Mutating a minibinder against a Leuconostoc DUF3892 protein

The target is a DUF3892 domain-containing protein from Leuconostoc, possibly just one domain of it. Its binding site is made of beta strands and neighbouring loops. The binder is a 78-residue minibinder. Every structure and outcome here is a computed estimate, not a measurement.

Target sequence: MTKYYIYKVHYTDNHDQFDEVEVFRTIDGQKFSIKTTTKIKRDAMIEKMMAGVIFETIHQKFGSTKWYRGKEIIIDDDSYIKTESSVKKSDNLGRLPEY

Starting binder: MSRRERRRLAREIDRLEDRLAREFPDAEVNVVYDGRDDDSAIWVFIARGDDLLLVPLPPDAGEAEYERLIRLLRRRLQ

Computed backbone of the complex, before any changes:
Amino acid sequence: MTKYYIYKVHYTDNHDQFDEVEVFRTIDGQKFSIKTTTKIKRDAMIEKMMAGVIFETIHQKFGSTKWYRGKEIIIDDDSYIKTESSVKKSDNLGRLPEY
Amino acid sequence: MSRRERRRLAREIDRLEDRLAREFPDAEVNVVYDGRDDDSAIWVFIARGDDLLLVPLPPDAGEAEYERLIRLLRRRLQ
Repeated sequence: MTKYYIYKVHYTDNHDQFDEVEVFRTIDGQKFSIKTTTKIKRDAMIEKMMAGVIFETIHQKFGSTKWYRGKEIIIDDDSYIKTESSVKKSDNLGRLPEY
Repeated sequence: MSRRERRRLAREIDRLEDRLAREFPDAEVNVVYDGRDDDSAIWVFIARGDDLLLVPLPPDAGEAEYERLIRLLRRRLQ
């Protein structure tokens, strides 16, 4: 199953939704190129998630080039996209670099 | 997990990280414990050149698991 790791996000101006994410793609869930990224718009990401594609965040520690696992992405009952369940009516992909 | 168990695991993780850094001197390695409620694991992150690998180990992994990991990493980081 194709899996994507989200490492950057572009939020709309008011930060209630993101409109695009920058991702690493992996075929086996384990190995990917850190030099080759792609950008996925919000609607395309939702479509892929509905088709069973897994999205998870990935992070670099502050002041380091080392990588750390993030959290799997969920879609809540109101169609907001989040790393955790929350009553807030907004997308929230956690602490990712913004572009 | 108890404070003593956390300290013991941290020492084991540091030793594994040091060992992997020696085995793969051209790679950036970090090893972390991820104690999520339903998915506890030691996670190995290793980057070499343009490739990044993420490999989980059970929290009670021993020498056999470490040797298997090193063989896997040699195959995958070629």

In the starting model, the binder's third strand forms backbone hydrogen bonds with target Gln30 and Phe32, while its first two strands meet the target stretch from Thr65 to Arg69. Each step mutates the running best, initially this design.

The first step is Phe45→Leu, in the binder's second strand, where the ring rests against target Ile58, Trp67, Tyr68 and Arg69. The variant is predicted to stick better than the starting design and becomes the running best. Leucine keeps all but Ile58. Elsewhere, binder Leu53 gains target Gln30, while binder Val32 and Asp39 lose their partners. A smaller nonpolar side chain may simply fit more comfortably.

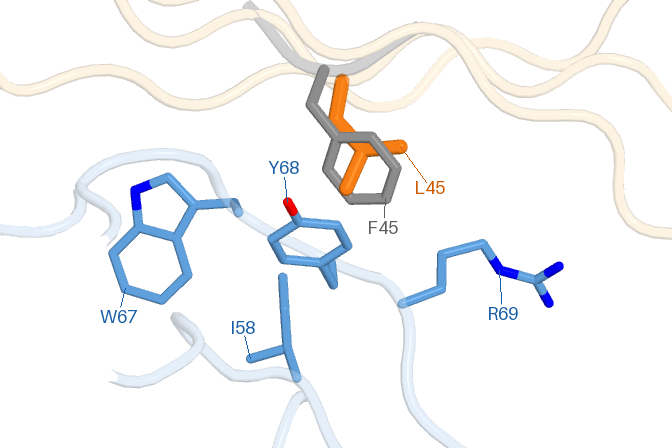
Phe45→Leu, with the old side chain gray, the new one orange, and target Ile58, Trp67, Tyr68 and Arg69 blue. The close-ups each come from a single predicted structure, whose polar contacts are dashed; only those that persist from model to model count as bonds in the text.

Next is Leu54→Trp, in the third strand, where leucine contacts target Tyr5, Phe32 and Ile58. Predicted binding is far looser, and the running best stands. No reliable complex emerges, perhaps because the bulky indole pushes the paired strands apart.

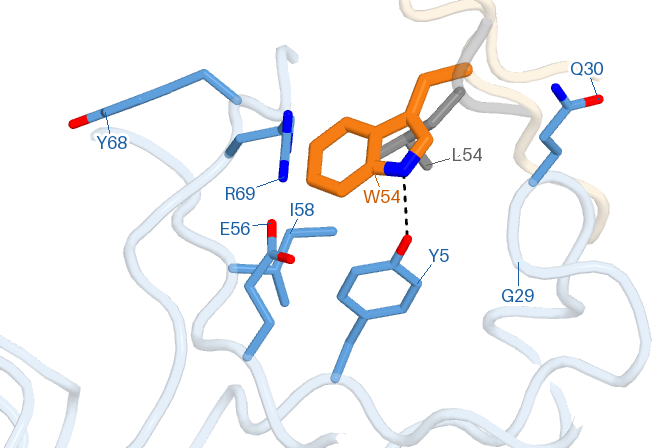
Leu54→Trp with target Tyr5, Gln30, Ile58 and Arg69.

Arg36→His changes a loop residue that hydrogen-bonds to the backbone of target Gly70 and lies near the similarly charged Arg69. As modelled, the variant seems no different as a binder and is not kept. Histidine only grazes target Lys71, and binder Leu54 gains target Arg69. Relief of repulsion may offset the lost hydrogen bond.

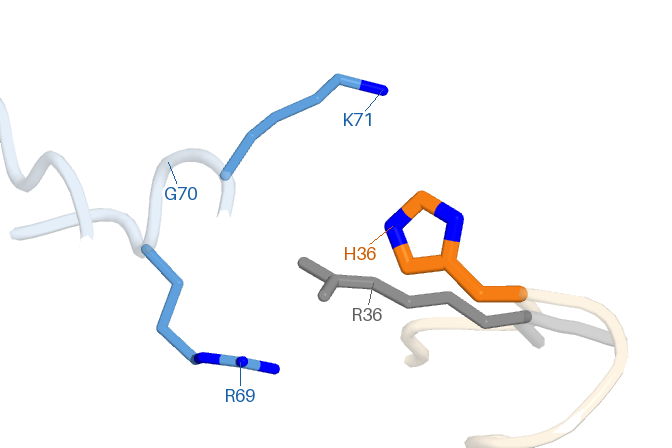
Arg36→His with target Arg69, Gly70 and Lys71.

Leu53→Ser alters a third-strand residue lying against target Gln30 and Lys31. The variant shows reduced predicted binding and is dropped. Serine hardly reaches either, and binder Asp51 loses its salt bridge to Lys31. Leucine probably supports the lysine's long hydrocarbon stem.

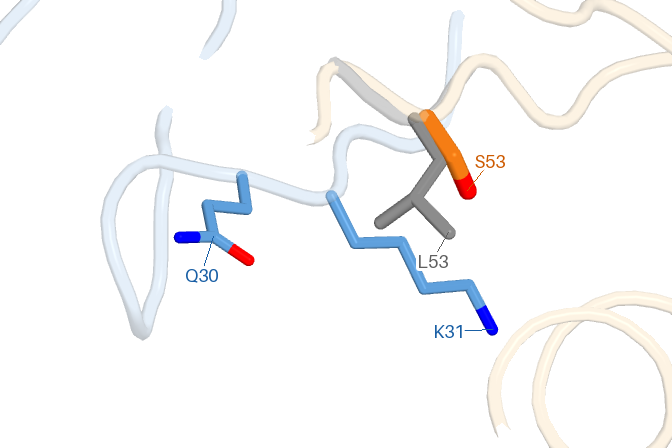
Leu53→Ser with target Gln30 and Lys31.

Leu45→Tyr replaces the leucine touching target Trp67, Tyr68 and Arg69. Per the model, it probably lowers affinity sharply, so leucine stays. The binder cannot be placed with confidence. Since phenylalanine was accommodated, the added hydroxyl may lack room or a hydrogen-bonding partner.

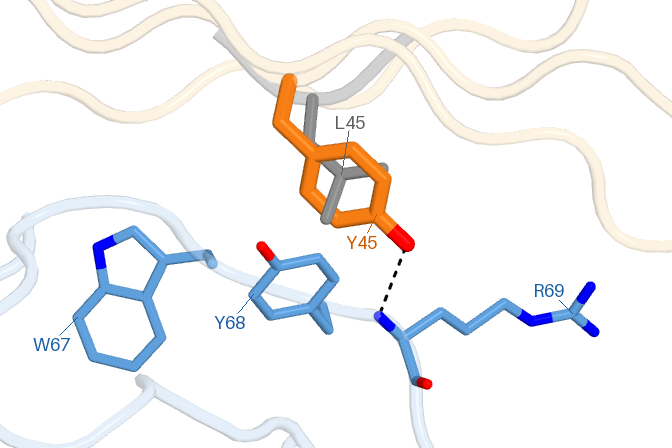
Leu45→Tyr with target Trp67, Tyr68 and Arg69.

The next step combines Asn30→Leu and Leu54→Phe. Binder Asn30, in the first strand, touches target Lys66 and hydrogen-bonds to the Trp67 backbone; Leu54 meets target Tyr5, Phe32 and Ile58. The pair is predicted to perform far worse than the running best and is discarded. Its binding arrangement is uncertain. Losing the asparagine's amide, adding a ring at 54, or both could be responsible.

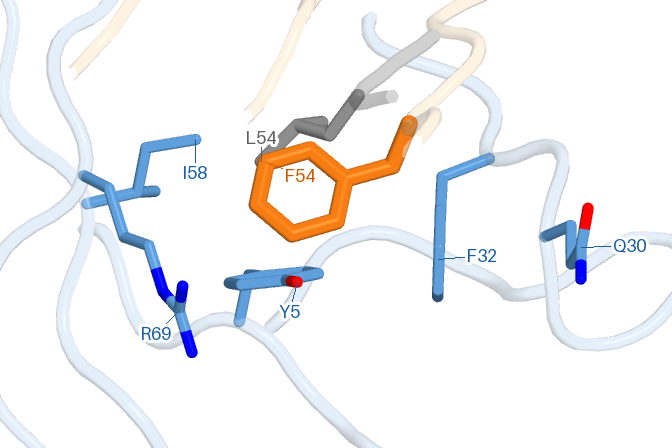
Leu54→Phe with target Tyr5, Phe32, Ile58 and Arg69.

Leu52→Asp changes a third-strand side chain nestled against target Phe32, Ile34 and Trp67. This binder is expected to stick far worse and is set aside. The model finds no dependable fit, plausibly because a carboxylate gives up water and gets little back among nonpolar neighbours.

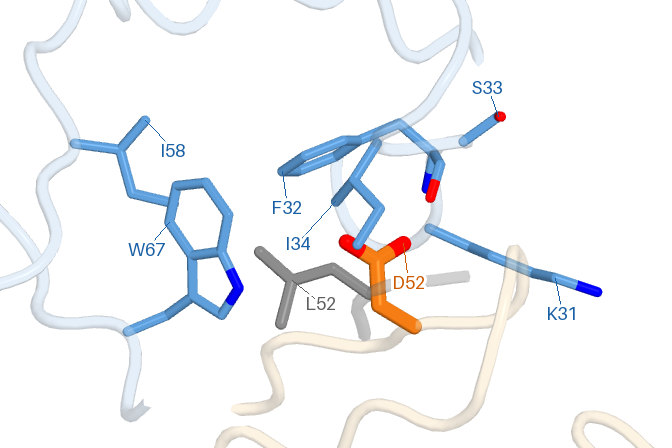
Leu52→Asp, overlaid on the earlier pose, with target Phe32, Ile34 and Trp67.

Arg36→Ser comes together with Leu72→Gln. Binder Arg36 still sits by target Arg69 and Gly70, while Leu72, in the second helix, has no consistent contact with the target. Predicted binding is tighter, and both mutations enter the running best. Serine makes no lasting contact, and glutamine just brushes target Gln30. These contacts explain little, and neither mutation can be credited alone.

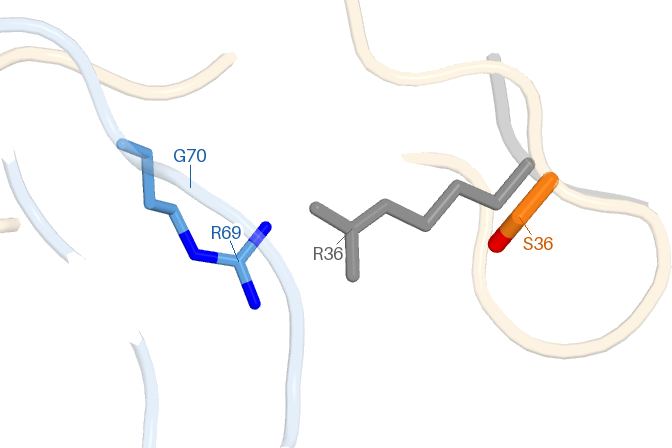
Arg36→Ser with target Arg69 and Gly70.

Now take Asn30→His with Leu52→Met. Binder Asn30 bonds to the target's Trp67 backbone and touches Tyr68, while Leu52 meets target Phe32, Ile34 and Trp67. As modelled, this seems a much weaker binder, and it is not kept. No convincing complex forms. Histidine may misplace the hydrogen bond, or methionine may fit poorly; the pair cannot tell us which.

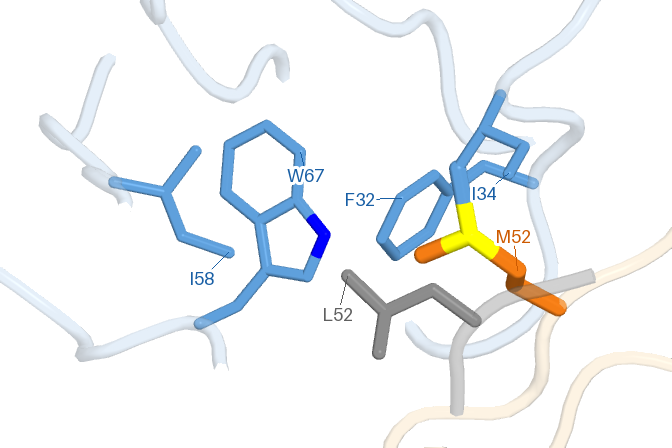
Leu52→Met with target Phe32, Ile34, Ile58 and Trp67.

Val29→Leu is paired with Leu54→Asp. Binder Val29, in the first strand, skims target Lys66, and Leu54 contacts target Tyr5, Phe32, Ile58 and Arg69. The variant shows reduced predicted binding and is dropped. Leu29 makes a backbone hydrogen bond with Lys66. Asp54 hydrogen-bonds to Tyr5 and forms a salt bridge with Arg69, but leaves Phe32 and Ile58 and approaches the target's negative Glu56. Binder Asn30 also loses its bond to Trp67. The polar gains apparently fail to cover the losses, though the mutations' shares are unknown.

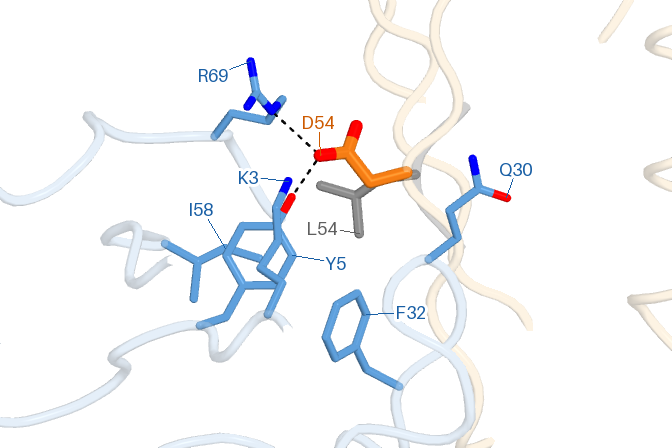
Leu54→Asp with target Tyr5, Phe32, Ile58 and Arg69.

Leu52→Asn with Leu54→His replaces the leucines on either side of target Phe32, which also reach target Trp67 and Tyr5, respectively. Per the model, the pair probably lowers affinity greatly, and the running best is unchanged. The binder's position is unresolved, likely because polar groups cover this nonpolar surface poorly.

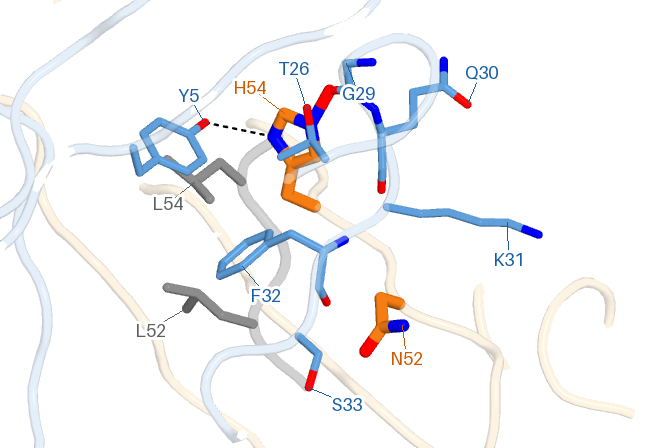
Leu52→Asn and Leu54→His with target Tyr5, Gln30, Lys31 and Phe32.

Leu52→Glu with Leu54→Val changes the same leucines around target Phe32. The variant is predicted to perform far worse and is discarded. It has no trustworthy docking arrangement. Given the aspartate result, charge at 52 could be enough, so valine cannot be judged separately.

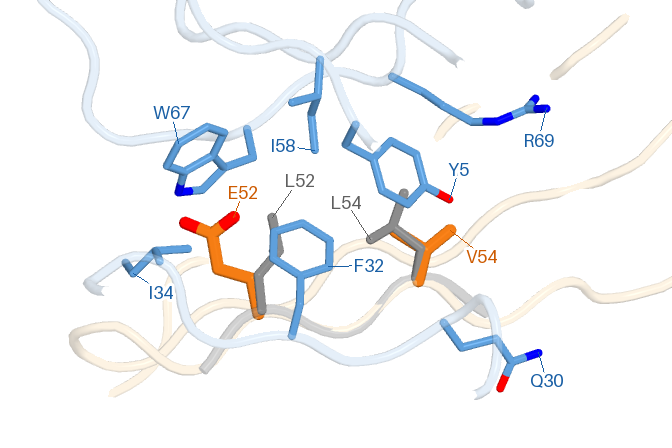
Leu52→Glu and Leu54→Val, overlaid on the earlier pose, with target Tyr5, Phe32, Ile34 and Trp67.

Val29→Glu changes the first-strand valine that lightly touches target Lys66. This binder is expected to stick far worse, so valine stays. The model cannot settle on a complex. So slight a contact does not explain this; glutamate might disturb the binder's own fold.

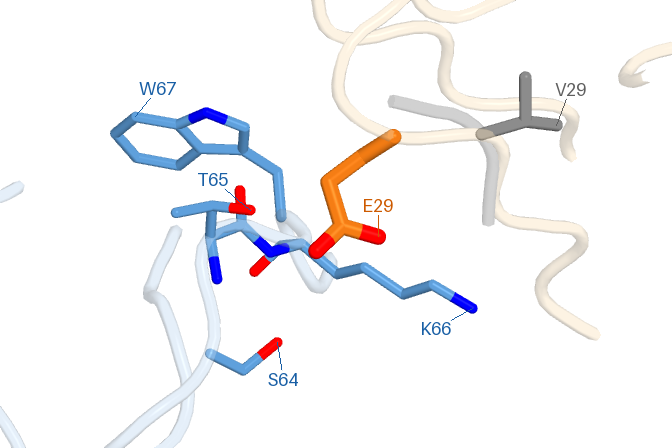
Val29→Glu, overlaid on the earlier pose, with target Thr65, Lys66 and Trp67.

Leu54→Ile shifts the branch point of the side chain facing target Tyr5, Phe32, Ile58 and Arg69. Predicted binding is far tighter, and this becomes the running best. Isoleucine gives up Ile58 but keeps the others and the backbone bond to target Gln30. Binder Leu52 trades side-chain contact with target Phe32 for Phe24, and binder Asp50 gains hydrogen bonds to target Ser33 and the Lys35 backbone. Isoleucine favors strand geometry and may seat this whole edge better.

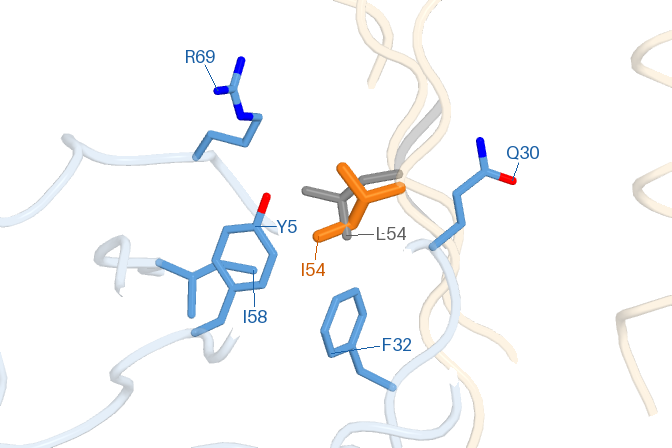
Leu54→Ile with target Tyr5, Gln30, Phe32, Ile58 and Arg69.

Asp50→Leu alters the loop residue making those hydrogen bonds to target Ser33 and Lys35, plus a backbone bond to Ile34. As modelled, the variant seems a much weaker binder and is dropped. It cannot be reliably positioned, presumably because leucine's side chain cannot accept hydrogen bonds.

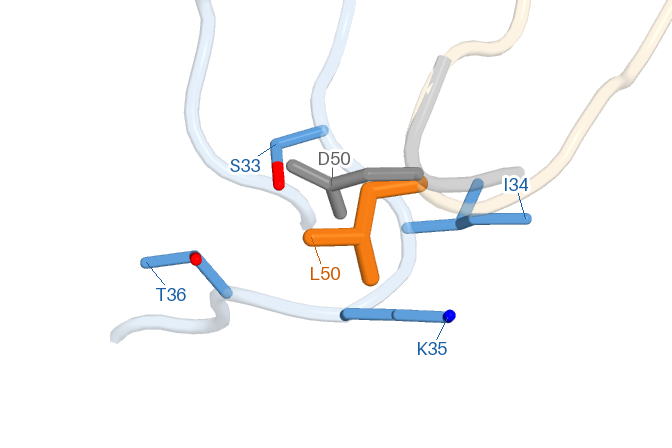
Asp50→Leu, overlaid on the earlier pose, with target Ser33, Ile34 and Lys35.

Asn30→Met is combined with Leu52→Asp. Binder Asn30 touches target Lys66 and Tyr68 and bonds to the Trp67 backbone; Leu52 meets target Phe24, Ile34 and Trp67. The variant shows greatly reduced predicted binding and is not kept. No clear complex appears, echoing the earlier result with Asp52 alone.

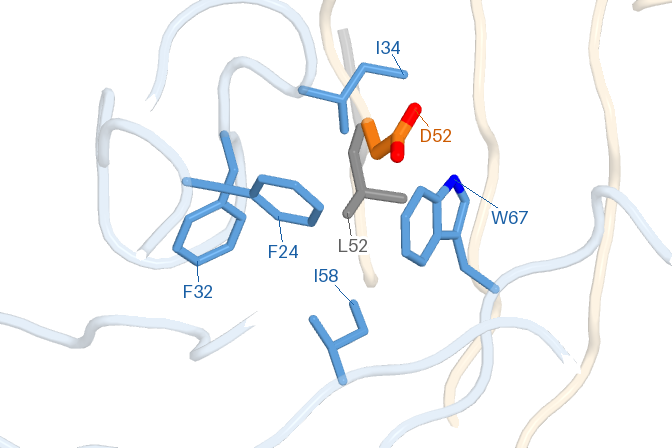
Leu52→Asp, overlaid on the earlier pose, with target Phe24, Phe32, Ile34 and Trp67.

Asn30→Met by itself replaces the amide bonded to the target's Trp67 backbone. Per the model, it probably lowers affinity sharply, so asparagine stays. The placement is again uncertain, with Leu52 intact. Together with the leucine and histidine pairs, this suggests that a short, precisely placed amide matters.

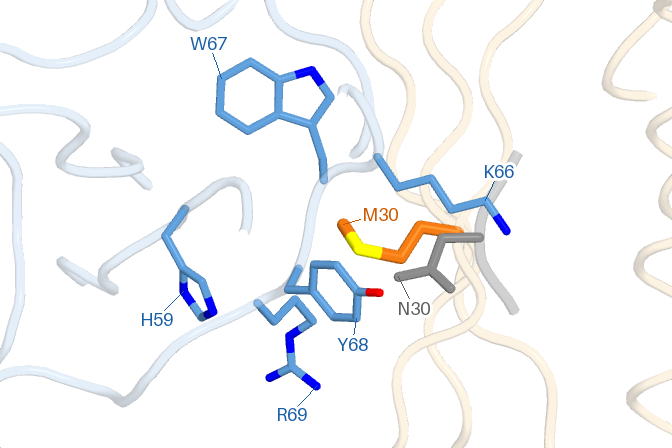
Asn30→Met, overlaid on the earlier pose, with target Lys66, Trp67 and Tyr68.

Leu52→Tyr replaces the leucine against target Phe24, Ile34 and Trp67. The variant is predicted to perform far worse than the running best and is discarded. Tyrosine keeps the backbone bond to target Phe32 and touches Phe32, Ile34 and Trp67, but loses Phe24. Binder Glu17 loses its salt bridge to target Lys66, while binder Glu28 and Leu45 lose packing against target Thr65 and Arg69, respectively. The larger ring may lever the neighbouring surface away.

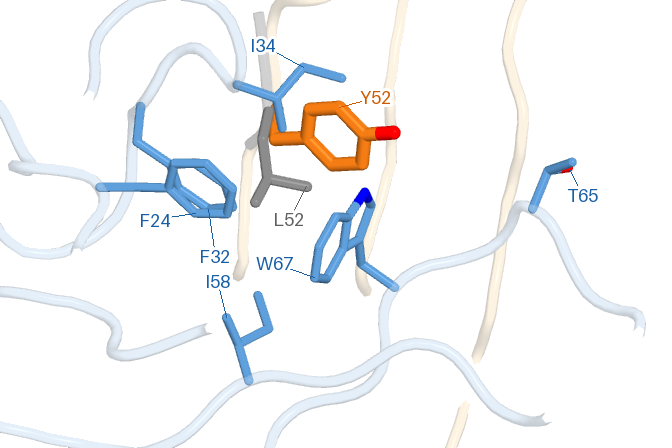
Leu52→Tyr with target Phe24, Phe32, Ile34 and Trp67.

The best design overall carries Arg36→Ser, Phe45→Leu, Leu54→Ile and Leu72→Gln. It is predicted to bind far better than the start, with a confidently modelled interface.

Final binder: MSRRERRRLAREIDRLEDRLAREFPDAEVNVVYDGSDDDSAIWVLIARGDDLLIVPLPPDAGEAEYERLIRQLRRRLQ

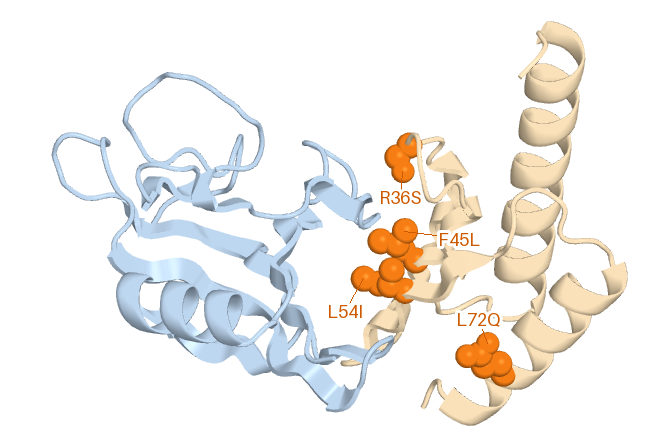
The final complex, with the target pale blue, the binder pale orange and the mutated side chains as orange spheres.

The predictions favor a binder strand paired with the target backbone from Gln30 to Ile34, backed by medium-sized aliphatic side chains. These are Leu52 against target Phe24, Ile34 and Trp67, Leu53 along target Gln30 and Lys31, and Ile54 against target Tyr5, Phe32 and Arg69. Leu45, from the adjacent strand, covers target Trp67, Tyr68 and Arg69.

They also favor short polar anchors: binder Asn30 for the target's Trp67 backbone, and binder Asp50 for target Ser33 and Lys35. Modelled salt bridges from binder Glu17, Asp34, Asp51 and Arg76 to target Lys66, Arg69, Lys31 and Asp28, respectively, surround these, though none was mutated directly. Binder position 36 appears tolerant. The predictions argue against aromatic rings at binder positions 45, 52 and 54, charge at 52, glutamate at 29, serine at 53, and nonpolar replacements for either anchor.